# Redesigning a minibinder against a Coprococcus JAB domain-containing protein

The target was a JAB domain-containing protein from an unclassified Coprococcus.

Target sequence: MRRKDISSKDSPGVCISGCVYHDIMKTIGSVSPEMGGILGVRGNIIEKFFFDGQHSSYEKKESVYIPDISKLNSVLQSWYEEGITFAGVIHSHPLDMRKLSAADVVYANRIMKENGLKYVHFPLVFPDDGTIIWYEVSSGGAVNELTYEVKKDF

Starting binder: QFLSEYPRSDAEAAYEALEYAIEDGGDETLEALADDFSLSDAESLYERAESPEQREAAERVIERRRR

All structures and binding outcomes here were computed, and none was measured.

## 1. F2L, R8M, A13H and D36E

When we introduced F2L, R8M, A13H and D36E, predicted binding became far looser. Binder F2 and D36 had made hydrogen bonds involving backbone atoms to target N115 and A102, A13 had rested against target A103, and R8 had grazed target Y58. The mutant could not be placed reliably, so no single cause emerged. The starting design remained the current lead.

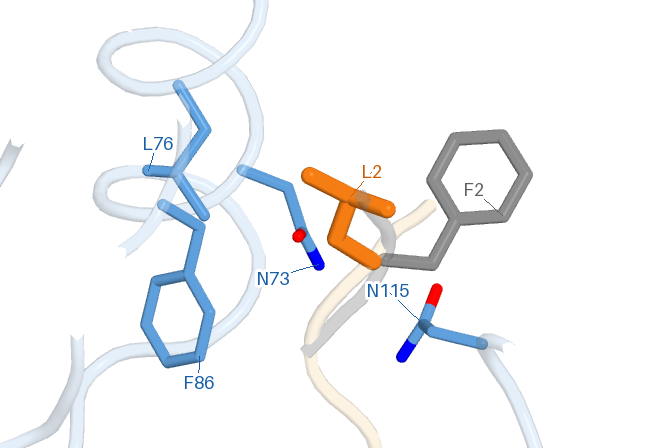
F2L near target N73, F86 and N115, with the old side chain gray, the new one orange and target residues blue. Dashes in these pictures mark polar contacts in a single prediction; the discussion ignores those that don't recur across predictions.

## 2. S4F, Y6F, E16D and D36Q

Next came S4F, Y6F, E16D and D36Q, which greatly hurt predicted binding and were dropped. Binder Y6 had hydrogen-bonded to target D104, which phenylalanine's ring cannot do, and the shorter D16 may have fallen short of E16's salt-bridge partner, target R110. Without a trustworthy complex, these remained guesses.

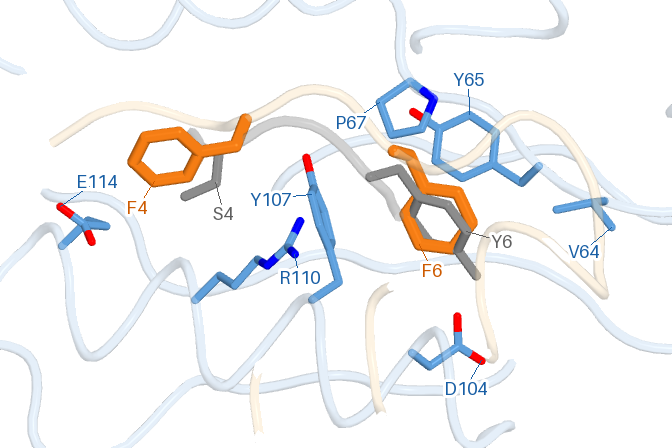
Y6F and S4F near target P67, D104, Y107 and R110.

## 3. E5W, E12Q and G25Y

The E5W, E12Q and G25Y mutant was predicted to bind much less strongly than the current lead, and was discarded. E12Q removed a charge that had paired with target R110, while the other replacements added large rings to binder loops. The placement was too uncertain to tell which mattered.

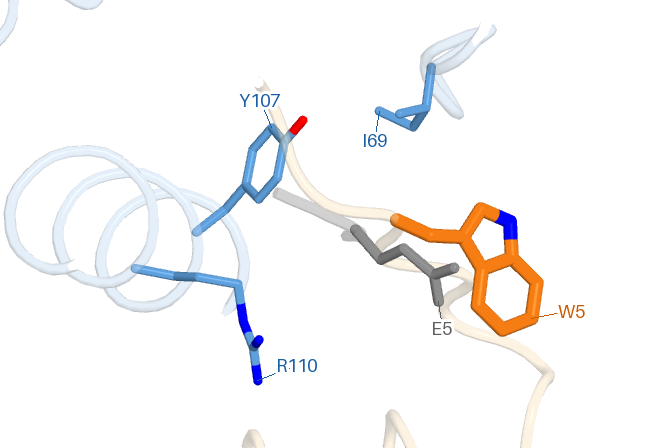
E5W near target I69, Y107 and R110.

## 4. S9T

What S9T did, basically, was leave predicted binding as it was. Binder S9 had no lasting contact, whereas threonine lay against target E59 and hydrogen-bonded through its backbone to target Y58. These contacts brought no evident benefit, and serine stayed.

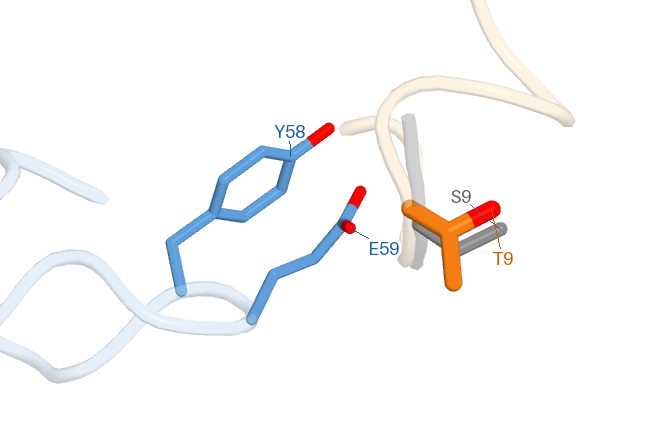
S9T beside target Y58 and E59.

## 5. Y6F and E12L

With Y6F and E12L, we saw far looser predicted binding, and neither was kept. The pair removed the hydroxyl that had presumably bonded to target D104 and the charge facing target R110. Each position had figured in an earlier loss, but never alone, and this mutant had no dependable binding mode either.

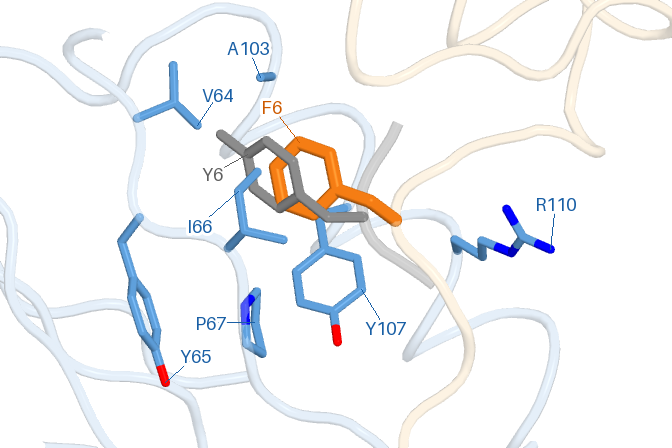
Y6F near target I66, P67, A103 and Y107.

## 6. Y6P, A13T, E16Q and A17G

Then came Y6P, A13T, E16Q and A17G, which helped predicted binding and made this mutant the current lead. Binder P6 kept contact with target P67 and Y107 but gave up the bond to D104, so that bond was dispensable here. Proline may have compensated by stiffening the loop.

Binder T13 reached target A102 as well as A103, and Q16 traded the salt bridge with target R110 for a hydrogen bond. Position 17 still only brushed target V106. The credit belonged to the set.

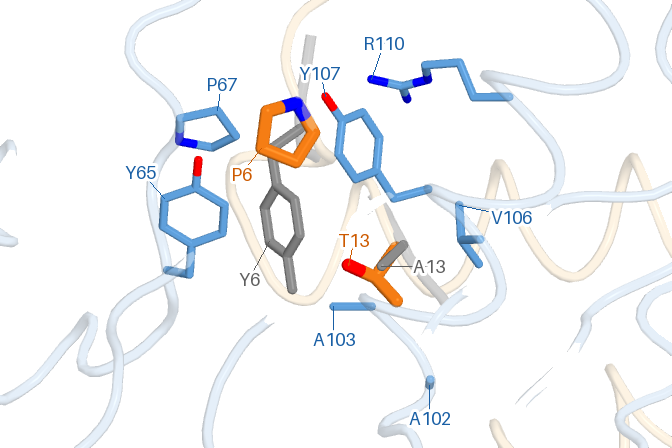
Y6P and A13T near target P67, A102, A103 and Y107.

## 7. Y20H

The Y20H mutant was predicted to bind less strongly than the current lead, so tyrosine stayed. Binder Y20 had spread across V106, N109, R110 and K113 on a target helix. Histidine hydrogen-bonded to N109 but lost the others, and binder E12 and Q16 let go of R110. The larger ring probably suited this surface because it could cover both valine and the hydrocarbon stems of arginine and lysine.

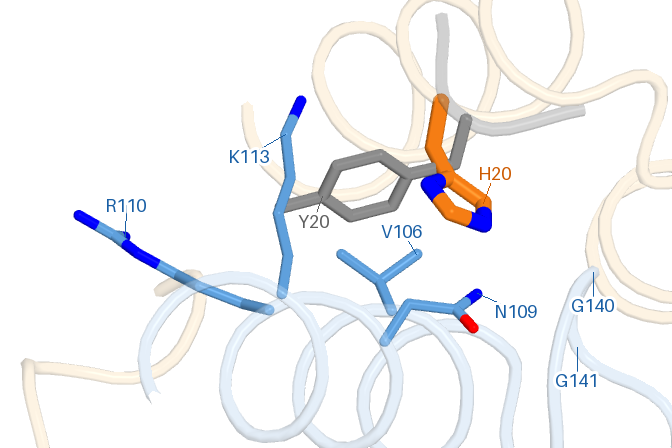
Y20H beside target V106, N109, R110 and K113.

## 8. P6W, Q16Y, A32I and D36H

P6W, Q16Y, A32I and D36H sharply reduced predicted binding and were rejected. All put larger side chains at contact points, including binder A32, which had nestled against target A102 and V105. Crowding was plausible, but no reliable complex emerged to show it.

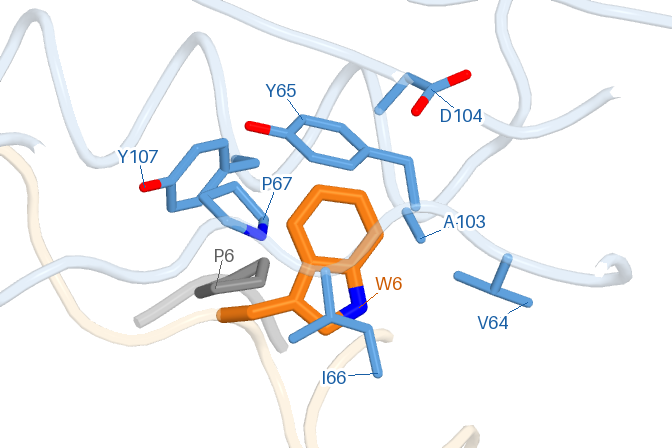
P6W near target P67, A103 and Y107.

## 9. E28N and T29I

Introducing E28N and T29I gave much tighter predicted binding, and the mutant became the current lead. Binder E28 and T29 had hydrogen-bonded to the target backbone at V143 and G140. Both bonds disappeared, with N28 now lying against target G141 and A142, and I29 against G140 and G141. Glycines leave the backbone exposed, so this patch may have favored close, uncharged contact. Neither replacement was tested alone.

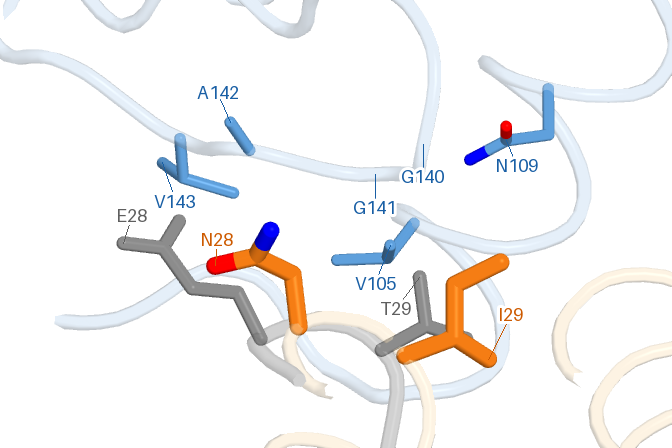
T29I and E28N near target G140, G141, A142 and V143.

## 10. L3N, S4D, S9N and D35T

The combination of L3N, S4D, S9N and D35T badly hurt predicted binding and was dropped. Binder L3 had filled a hydrophobic site formed by target L72, L76, F86 and I111, which polar asparagine abandoned. D4 put a negative charge beside target E114, where serine had made a hydrogen bond. N9 lost target Y58 and E59, and T35 lost the salt bridge to target K99. Any of these could have contributed.

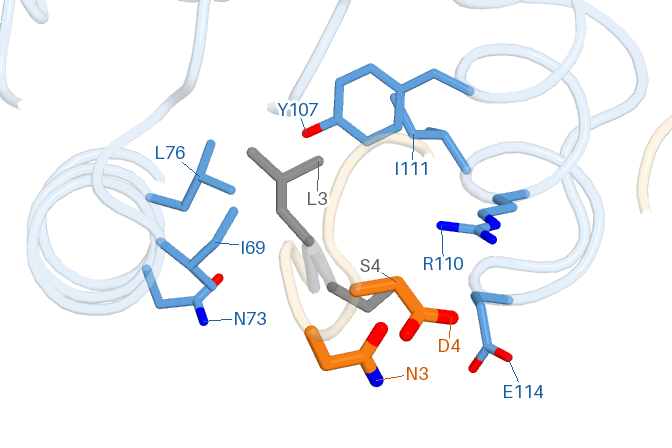
L3N and S4D near target L76, I111 and E114.

## 11. R65I

The R65I mutant was predicted to bind more strongly than the current lead and took its place. Neither side chain at this position in the binder's fourth helix had any sustained contact with the target. Binder F2 shifted from target N73 toward E114, but the contacts did not explain the gain.

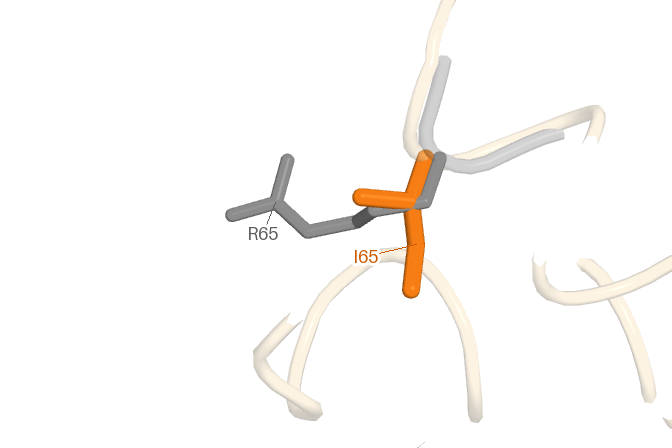
R65I, with no target residue near enough to be drawn.

## 12. E5P, T13M and R64L

Together, E5P, T13M and R64L boosted predicted binding, making this mutant the current lead. Binder P5 kept the contact with target I69 and the backbone hydrogen bond to R110, while M13 covered target A102, A103 and V106, as threonine had. Position 64 stayed out of contact. A stiffer loop or a better hydrophobic fit might have helped, but the largely unchanged contacts could not settle it.

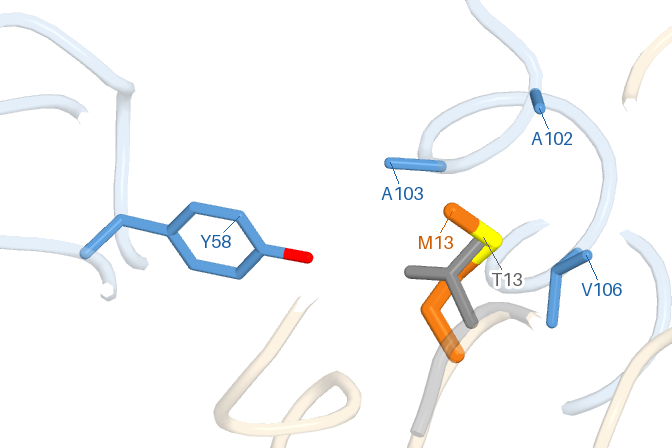
T13M near target A102, A103 and V106.

## 13. F2N, P7S, Y20T and D36M

When we introduced F2N, P7S, Y20T and D36M, predicted binding loosened greatly, and the current lead stood. Binder T20 retained only target N109, echoing the loss of coverage with histidine. S7 drew back from target R110, M36 lost the hydrogen bond to target A102's backbone, and binder D35 parted from target K99. A new hydrogen bond from binder N2 to target N73 evidently did not compensate.

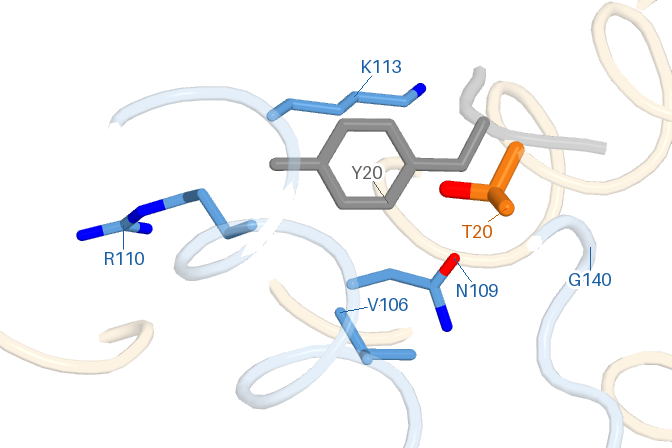
Y20T beside target V106, N109, R110 and K113.

## 14. D24E

Next was D24E, which did not appreciably change predicted binding and was not kept. Glutamate still touched target G140 but lost aspartate's salt bridge with target K113, suggesting that the bridge contributed little.

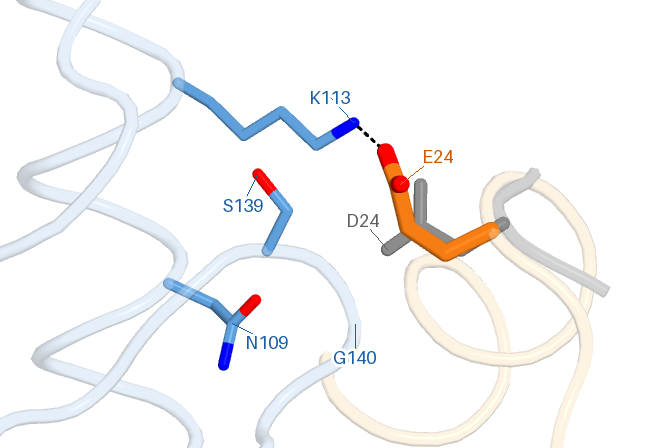
D24E near target K113 and G140.

## 15. Q1F

The Q1F mutant was predicted to bind about as strongly as the current lead, so glutamine stayed. Phenylalanine gave up a hydrogen bond to target F86's backbone and gained hydrophobic contact with target L76 and I111. The exchange may simply have balanced out.

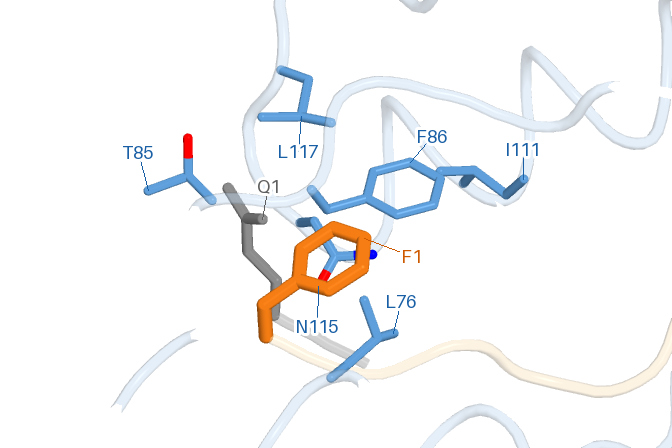
Q1F near target L76, F86, I111 and N115.

## 16. P5R, Q16M and N28H

P5R, Q16M and N28H left predicted binding essentially as it was, and none was adopted. Binder R5 kept the backbone hydrogen bond to target R110, although it brought like charges together. M16 lay along target V106 and R110 without glutamine's hydrogen bond, and H28 still met target G141 and A142. These positions seemed tolerant, unless opposing effects cancelled.

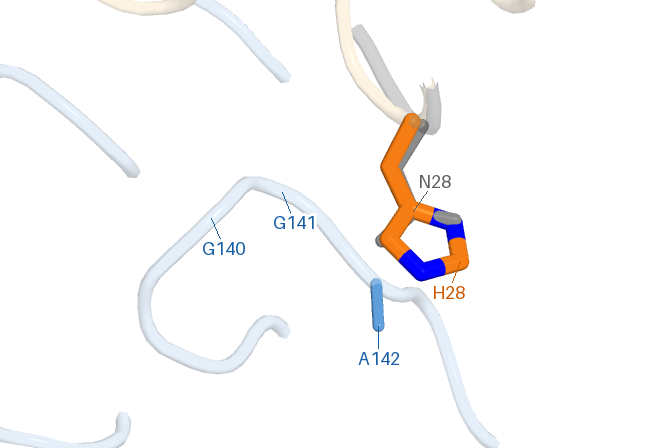
N28H beside target G140, G141 and A142.

## 17. L3M and P7D

With L3M and P7D, predicted binding held steady, as did the current lead. Binder M3 stayed against target L72, L76 and F86, losing I111 but reaching I38, P67 and Y107. D7 turned proline's contact with target R110 into a salt bridge. Unlike asparagine, methionine kept the hydrophobic site filled, which probably explained why it was tolerated.

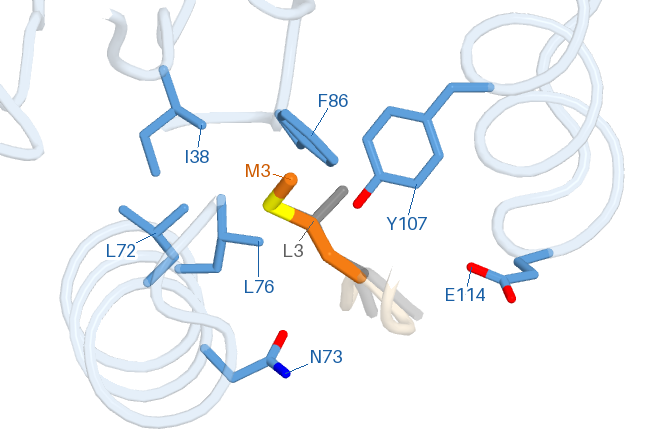
L3M among target I38, L72, L76, F86 and Y107.

## 18. D24A

Then came D24A, which made no real difference to predicted binding and was not retained. Alanine lost the salt bridge to target K113 and only skimmed G140. As with glutamate, the implication was that binder D24 carried little of the interaction.

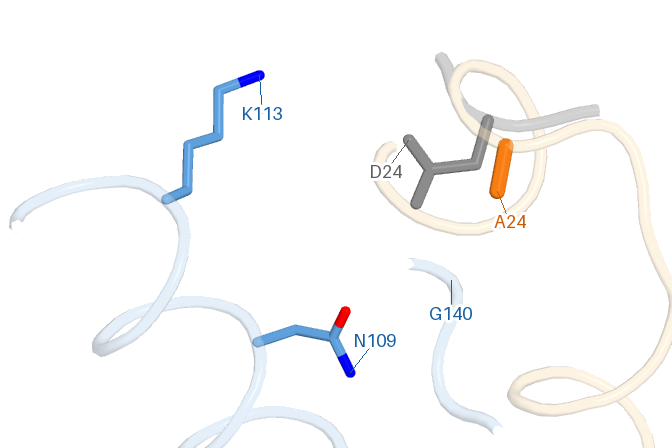
D24A near target N109, K113 and G140.

## 19. P7Y and I29S

The P7Y and I29S mutant was predicted to bind far less strongly than the current lead, and was discarded. Binder Y7 added contact with target V106, while binder Q16 lost its hydrogen bond to target R110. In the current lead, I29 lightly brushed target V105, V106, N109, G140 and G141, but serine skimmed only N109 and G140. Lost hydrophobic bulk would fit the earlier gain that included T29I, although the new tyrosine could also have been responsible.

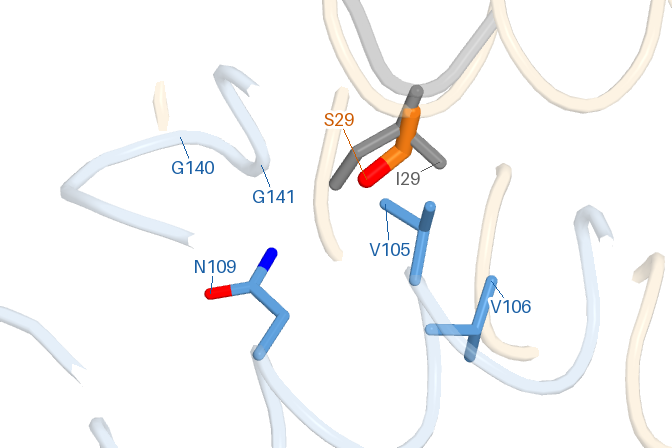
I29S near target V105, V106, N109, G140 and G141.

## The final design and what the target wants

The best design came from mutant 12. It carried E5P, Y6P, A13M, E16Q, A17G, E28N, T29I, R64L and R65I, and was predicted to bind far better than the start, with a confidently modelled interface.

Final binder: QFLSPPPRSDAEMAYQGLEYAIEDGGDNILEALADDFSLSDAESLYERAESPEQREAAERVIELIRR

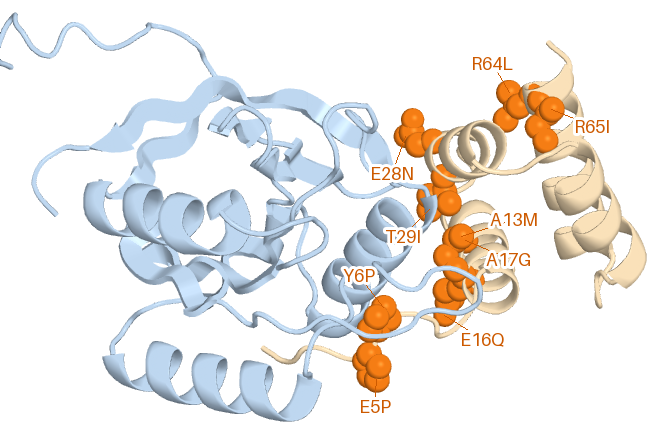
The final complex, with the target pale blue, the binder pale orange and side chains that differ from the start as orange spheres.

The predictions favored an extended binder N-terminus, held by backbone hydrogen bonds to target N73, Y107, R110 and N115. Leucine or methionine at binder position 3 suited the site around target L72, L76 and F86, and proline at 6 fitted against target P67 and Y107.

Along the target helix from A102 to K113, the favored binder had methionine at 13, glutamine or methionine at 16, and a broad tyrosine at 20, the best-supported side chain at the interface. Uncharged 28 and hydrophobic 29 suited the target's G140–A142 stretch. The favored design also had hydrophobic residues at 64 and 65, for reasons the contacts did not reveal, while positions 1 and 24 were forgiving.

The predictions argued most directly against shrinking binder Y20. On evidence from combined replacements only, they also disfavored a polar residue at 3, an acid at 4 beside target E114, serine at 29, and replacing binder E12, D35 or D36.